Recognition of a MerR family regulator by a nanobody

The surface in question is a largely helical patch on a MerR family transcriptional regulator from a Prevotellaceae bacterium, where methionine and aromatic side chains lie among charged ones. A nanobody of 126 residues covers it. All structures here, and the effects of all substitutions, are computed rather than measured.

Target sequence: MPVKADKDLKLYYSIGEVAEMFGVNDTLLRFWEREFPQISPKKGARGIRQYTKRDIETVRVVYNLVKVRGLRIEAAREALRNNYNATASATEVVDRLRAIREELVSIREELGSLQ

Starting nanobody: QVQLVESGGGLVQAGGSLRLSCAVSGRTSSINTMGWFRQAPGKEREFVAGINWRGGSTYVADSAKGRFTISRDNAKNSVYLQMDSLKPEDTALYYCAALPPYYTGGYSYSVLYDYWGQGTQVTVSS

Folding the sequences together gives this model.
């Protein structure tokens, strides 16, 4: 049986927590939110960003494209758009970035919010 | 592509010791950091300790500092969690997990780990 992580009870992460995950600062994440529409964490009652697991996986893809692969923002935007659209039926994906896409496709939270 | 198998759990009296093992197989080039997490019933999964696969730097959660030691045996592709001075609150299902090379930080966030073992139960009686 392929190994899957057991349930993680935490549903929402702050922008500071996500910045720490990727070794970047909040300013860069805010910039990525502006440049990549797919990064769209909801804001809670006080306007505080609430990153979900899906949001984190989208940031992971952007990080890979920009920081690891070194693509310019425009090329990264196009690459993300193509990947996102290819998996957008119920928000799903596959491969080793695929773990990212499976997390984006791990749609339990996303399907619950698509009502 | 990476398989993780934990062993070494069991029942132990408070103050006792256990050594957990995690056998790592498959593409170890897909690993940045190996981590141990634990989850008690009704609680969130909690980071316990981690070790960088290449550099050997270690990280230990505050709740385990001075009591738990993480180590790696390069020859056996195994990671160990030595747990000393065990307390009843250490009772949990312990998981070995692997963090992929894409992340440069965040070793304490379980959401980032792509590969998980099945877990091994540790029960500490008072």
């Amino acid at each position: 049986m392929p190994v899957k992580a057991d349930k993680d009870l935490k549903l929402y992460y702050s922008i500071g927590e996500v910045a720490e995950m990727f070794g970047v600062n909040d300013t860069l994440l805010r910039f990525w939110e502006r440049e990549f529409p797919q990064i769209s964490p909801k804001k809670g009652a006080r306007g505080i960003r609430q990153y979900t697991k899906r949001d984190i996986e989208t940031v992971r893809v952007v990080y890979n494209l920009v920081k690891v692969r070194g693509l310019r923002i425009e090329a990264a935007r196009e690459a993300l758009r193509n990947n996102y659209n290819a998996t957008a039926s119920a928000t799903e994906v596959v491969d080793r970035l695929r773990a990212i896409r499976e997390e984006l496709v791990s749609i339990r939270e996303e399907l619950g919010s698509l009502q | 592509q990476v398989q993780l198998v934990e062993s070494g759990g069991g029942l132990v009296q408070a103050g006792g010791s256990l050594r957990l093992s995690c056998a790592v197989s498959g593409r170890t080039s897909s690993i940045n950091t190996m981590g141990w997490f634990r989850q008690a019933p009704g609680k969130e999964r909690e980071f316990v300790a981690g070790i960088n696969w290449r550099g050997g730097s270690t990280y230990v959660a505050d709740s385990a500092k001075g009591r738990f030691t993480i180590s790696r045996d390069n020859a056996k592709n195994s990671v160990y969690l030595q747990m000393d001075s065990l307390k009843p609150e250490d009772t949990a299902l312990y998981y070995c997990a692997a963090l992929p090379p894409y992340y440069t930080g965040g070793y304490s966030y379980s959401v980032l780990y792509d590969y998980w073992g099945q877990g091994t139960q540790v029960t500490v009686s008072s």

Numbering runs sequentially along each chain, not by an antibody convention. Most starting contacts come from the nanobody's third binding loop, CDR3. Its Tyr103 rests on target Phe22 and Arg60, while its Tyr109, Val111 and Leu112 cover the area around target Tyr13 and Met21. In the framework, Glu44 meets target Leu9 and Arg45 forms a salt bridge with target Asp6. Each mutant is made from, and compared with, the best design so far, called the working design.

Against the working design, the G106I mutant ranks far lower for predicted binding. Gly106 in CDR3 only grazes target Glu20 and Met21, and the mutant cannot be placed reliably on the target. A branched side chain may lack room here, or the loop may need glycine's flexible backbone.

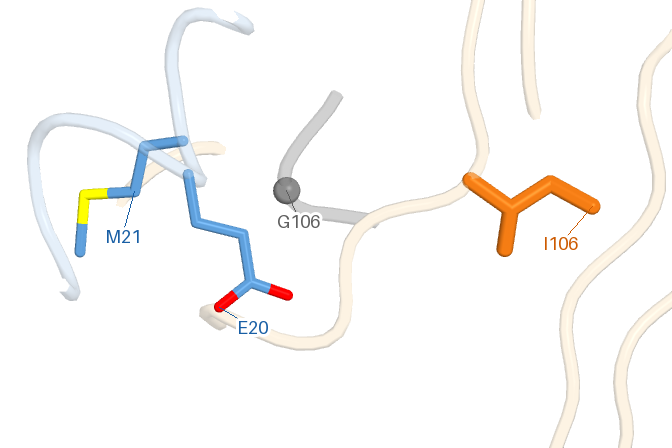
G106I overlaid on the earlier pose, with the old residue in gray, the new in orange, and target Glu20 and Met21 in blue. The close-ups each come from a single predicted structure, whose polar contacts are dashed; only those that persist from model to model count as bonds in the text.

Consider G105L with L112N. The pair is predicted to hurt binding severely. In CDR3, Gly105 brushes target Glu20 and Met21, and Leu112 lies against that methionine. No dependable pose emerges for the mutant. Either added bulk in the loop or the loss of a nonpolar partner for the methionine could be responsible.

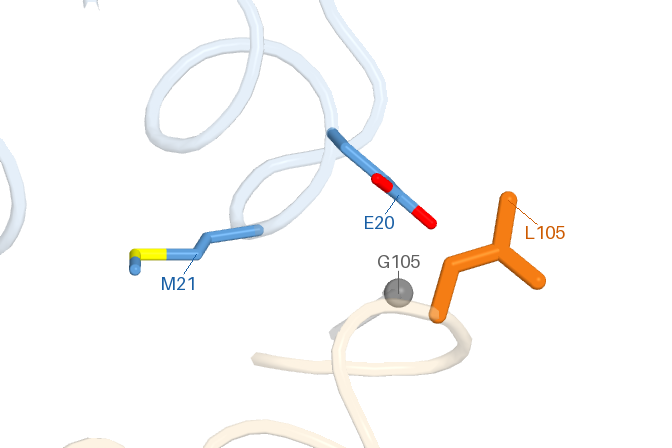
G105L overlaid on the earlier pose, beside target Glu20 and Met21.

The mutant carrying Y103E and S110N looks, in prediction, like a worse binder than the working design. Tyr103 of CDR3 contacts target Phe22 and hydrogen bonds to target Arg60, while Ser110 of the same loop bonds to target Asp8. The new arrangement is uncertain. Glutamate may be a poor replacement for a ring beside phenylalanine, but the two effects cannot be separated.

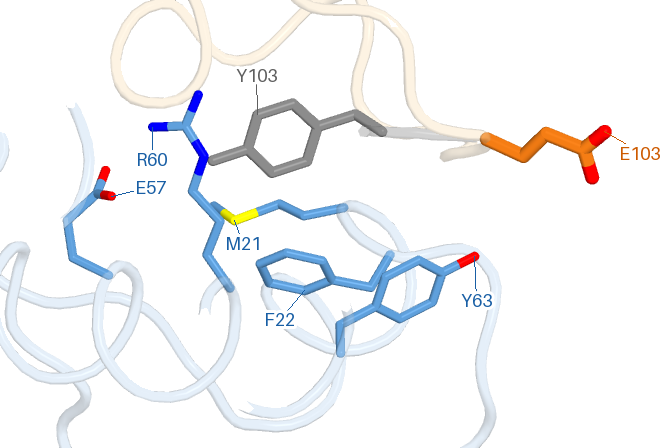
Y103E overlaid on the earlier pose, among target Met21, Phe22, Glu57, Arg60 and Tyr63.

For G106P, the computed fit to the target is likely far worse than that of the working design. The glycine's light contact with target Glu20 and Met21 gives way to an ill-defined complex. Proline, like isoleucine, adds bulk and restricts the backbone, which suggests that this part of CDR3 needs a small, pliable residue.

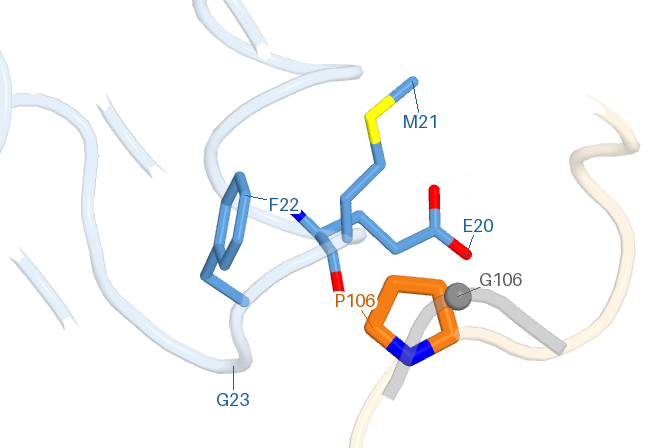
G106P overlaid on the earlier pose, next to target Glu20, Met21, Phe22 and Gly23.

The predicted consequence of L99G with Y103H is stronger binding. Position 99 of CDR3 has no lasting target contact in either form. As the pose shifts, binder His103 keeps a ring against target Phe22, gives up target Arg60 and reaches target Gly23. The smaller ring may sit better there, or the glycine may let the loop relax. Both substitutions enter the working design.

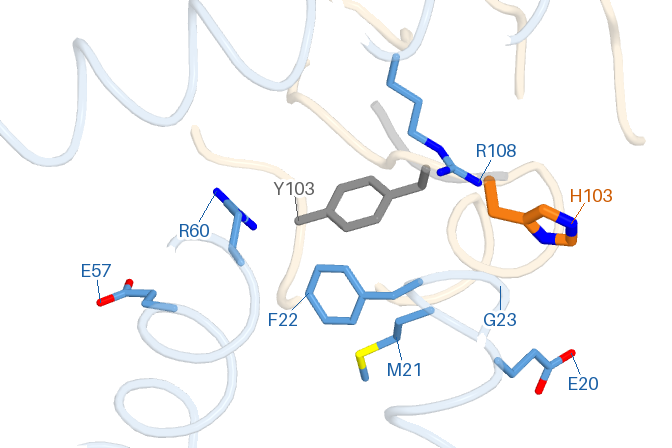
Y103H with nearby target residues, including Phe22, Gly23 and Arg60.

Set against the working design, V111I is predicted to be a roughly equivalent binder. Val111 in CDR3 nestles among target Leu9, Tyr13, Met21 and Lys53. Isoleucine, in a shifted pose, retains all but the methionine. The site seems to accept an extra carbon without rewarding it, and valine stays.

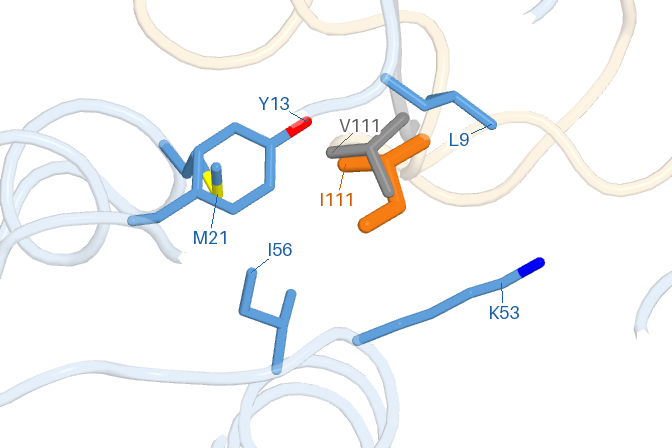
V111I among target Leu9, Tyr13, Met21, Lys53 and Ile56.

The mutant with N32A and R54T ranks about level with the working design for predicted binding. Position 32 in CDR1 makes no consistent contact before or after, and threonine removes only a glancing touch between Arg54 of CDR2 and target Ser106. The pose moves, but these side chains appear to contribute little. Neither substitution is kept.

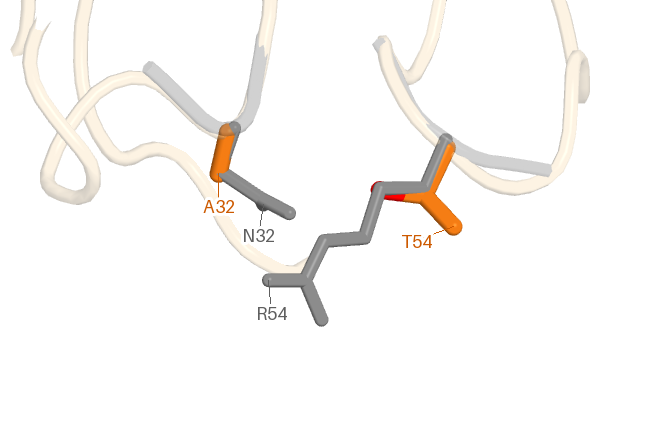
R54T and N32A, with the old binder overlaid on the new pose and no target residue near enough to draw.

Take D114Y next. It leaves predicted binding essentially unchanged. Asp114 in CDR3 scarcely reaches target Arg60, whereas tyrosine lies against and hydrogen bonds to both target Glu57 and Arg60. In the shifted pose, binder Ser110 gains a bond to target Asp8, but binder Val111 leaves target Leu9. Gains and losses may cancel, and aspartate is retained.

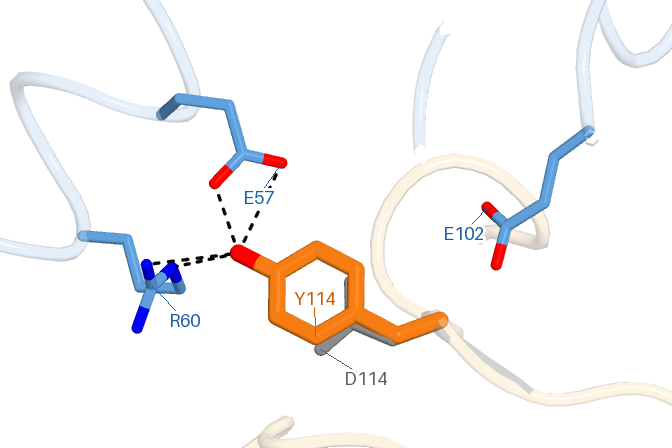
D114Y near target Glu57, Arg60 and Glu102, with the old binder overlaid on the new pose.

As modelled, Y109A looks like a far worse binder than the working design. Tyr109 in CDR3 spreads across target Tyr13, Glu17, Glu20 and Met21 and hydrogen bonds to that Glu20. Alanine supplies neither the broad ring nor the hydroxyl, which probably explains why the mutant finds no convincing position on the target.

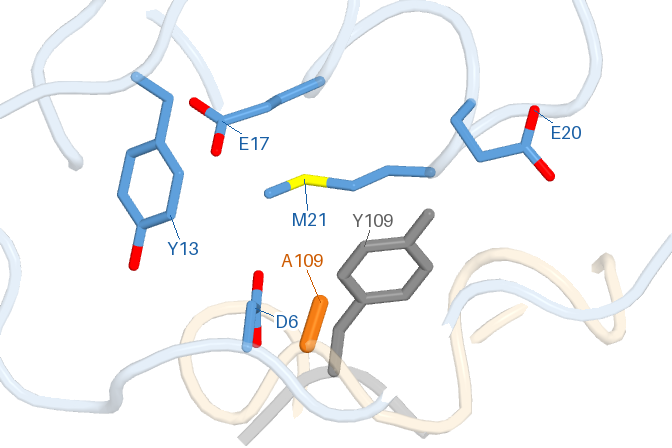
Y109A with target Asp6, Tyr13, Glu17, Glu20 and Met21.

For V111T, the computed fit is likely worse than that of the working design. The pose shifts, and this CDR3 residue keeps target Tyr13 but loses target Leu9, Met21 and Lys53. Threonine has nearly the shape of valine, with a hydroxyl replacing a methyl. Since isoleucine is tolerated, polarity is the probable cause.

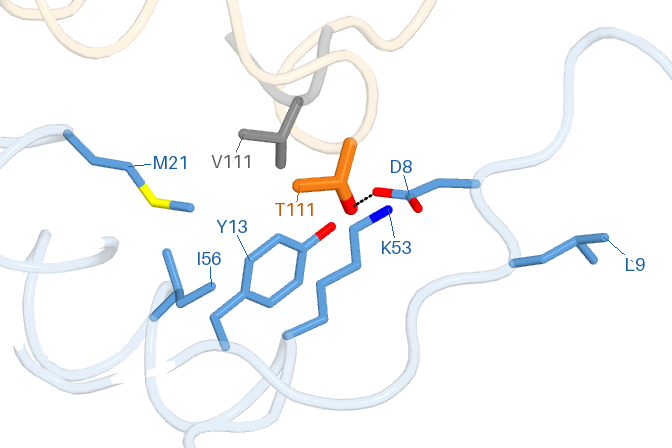
V111T among target Asp8, Leu9, Tyr13, Met21, Lys53 and Ile56.

The expected consequence of G55D with D114Q is preserved binding. Position 55 in CDR2 engages the target in neither form, and glutamine at CDR3 position 114 forfeits only a faint contact with target Arg60 as the pose adjusts. Little is lost or gained, and the working design stands.

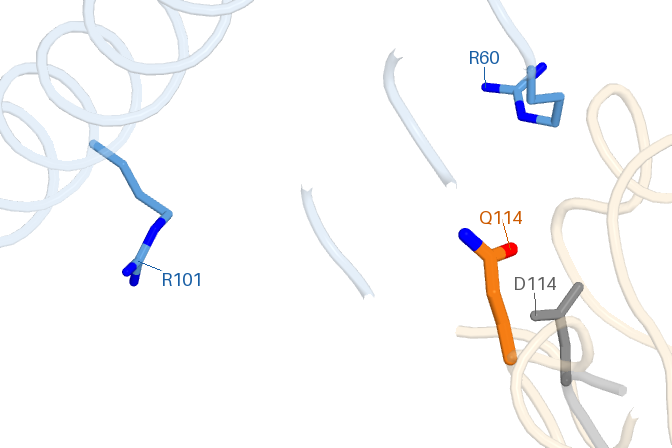
D114Q with target Arg60 and Arg101.

Compared with the working design, P100N is predicted to be a stronger binder. Pro100 in CDR3 presses against target Arg60, which asparagine hardly reaches, but the pose shifts and binder Tyr102 comes to rest on target Asn64. Releasing the proline's backbone constraint may let this nearby ring settle. The substitution is carried forward.

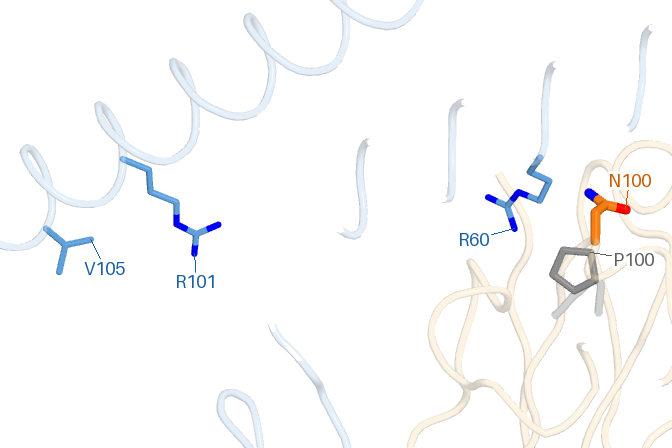
P100N with target Arg60, Arg101 and Val105.

Against the working design, the mutant with T33A and G55S ranks higher for predicted binding. Neither position, in CDR1 and CDR2 respectively, holds a target contact before or after. The one new feature, binder Asp114 approaching target Glu57, would ordinarily be repulsive, so the contacts do not explain the gain. Both substitutions are kept.

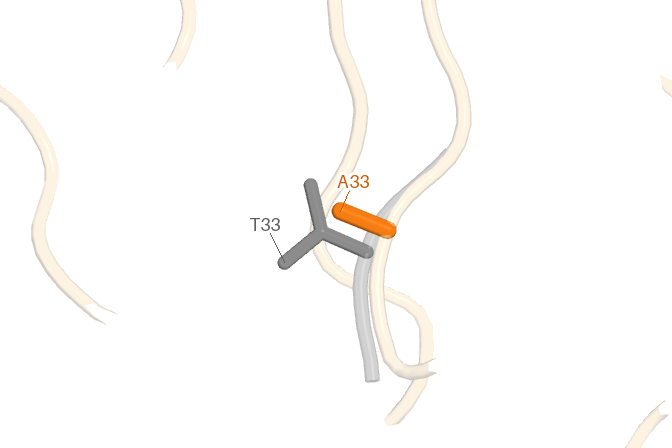
T33A, with no target residue near enough to draw.

Now consider G105S with G106F. Together they are predicted to hurt binding greatly. In the working design, Gly105 of CDR3 skims target Glu20 and Met21, and the adjacent Gly106 shares a backbone-to-backbone hydrogen bond with that methionine. The mutant adopts a different pose, with serine disengaged and phenylalanine lying on both target residues without the bond. Side-chain packing apparently cannot replace the close approach that the glycines allow.

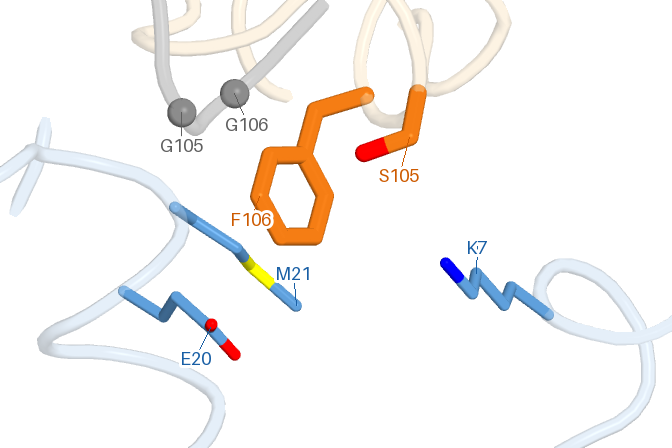
G106F and G105S with target Lys7, Glu20 and Met21.

The Y113A mutant looks, by prediction, like a much poorer binder than the working design. Tyr113 in CDR3 has only marginal contact with target Arg60, yet with alanine no reliable pose remains. So slight a contact does not account for the loss; the ring may instead brace the loop from within the nanobody.

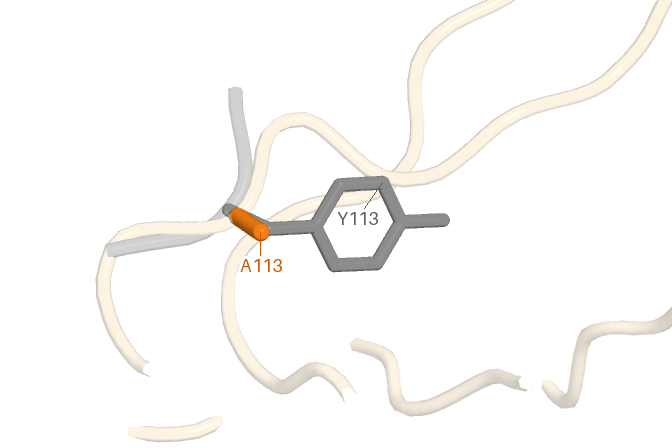
Y113A overlaid on the earlier pose, with no target residue near enough to draw.

For G106P with D114Y, the computed fit is likely far worse than that of the working design. Binder Gly106 bonds to the backbone of target Met21, and binder Asp114 now forms a salt bridge with target Arg60. The mutant's placement is unresolved. Proline is the likelier cause, since in earlier backgrounds it is very damaging alone while the tyrosine is neutral.

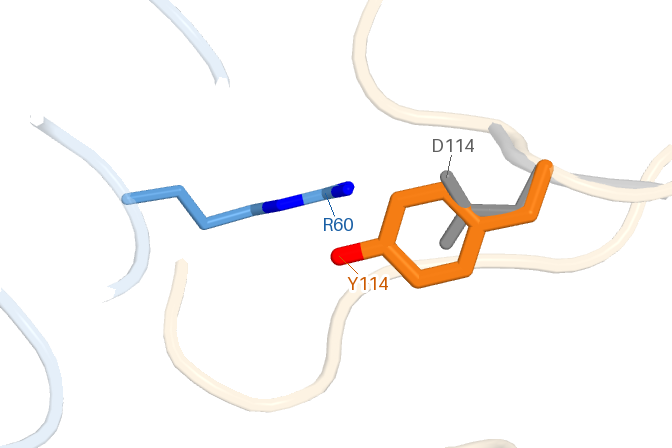
D114Y overlaid on the earlier pose, beside target Arg60.

The predicted consequence of Y102Q with D114L is weaker binding. Tyr102 in CDR3 lies along target Arg60, Tyr63 and Asn64, hydrogen bonding to the last. Glutamine touches target Phe22, Arg60 and Tyr63 but loses the asparagine. Binder Leu114 cannot make the salt bridge, and in the shifted pose binder Leu112 loses its backbone bond to target Arg60. These lost polar links plausibly matter, though neither substitution is isolated.

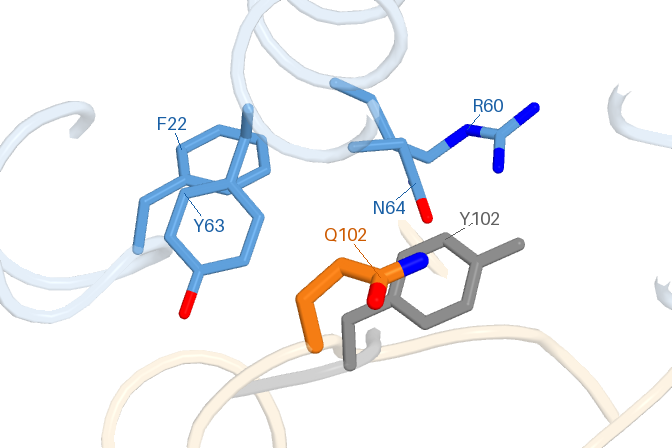
Y102Q among target Phe22, Arg60, Tyr63 and Asn64, with the old binder overlaid on the new pose.

The best design overall carries T33A, G55S, L99G, P100N and Y103H. It is predicted to bind far better than the starting nanobody, and its interface is modelled with confidence.

Final sequence: QVQLVESGGGLVQAGGSLRLSCAVSGRTSSINAMGWFRQAPGKEREFVAGINWRSGSTYVADSAKGRFTISRDNAKNSVYLQMDSLKPEDTALYYCAAGNPYHTGGYSYSVLYDYWGQGTQVTVSS

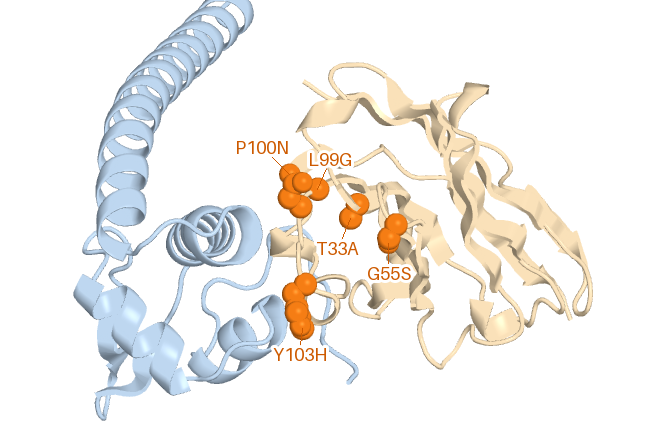
The whole final complex, with the target in pale blue, the binder in pale orange and the substituted side chains as orange spheres.

The predictions favor a binder whose CDR3 covers target Met21 and Phe22 and extends to target Arg60. They favor tyrosine at binder position 109, bonded to target Glu20, and a nonpolar side chain at 111, against target Tyr13 and Lys53. Glycine is preferred at binder position 106, where the two backbones meet, and tyrosine at 113 despite its slight contact. Asparagine is preferred to proline at binder position 100.

With less certainty, because the evidence comes from paired substitutions, they favor binder Tyr102 against target Asn64, binder His103 against target Phe22, binder Leu112 against target Met21, and glycine at binder position 105. Binder Asp114 pairs with target Arg60, though it is replaceable in an earlier background. What they disfavor is bulk or rigidity at the binder's glycine pair, polarity at its position 111, and removal of the rings at its positions 109 and 113.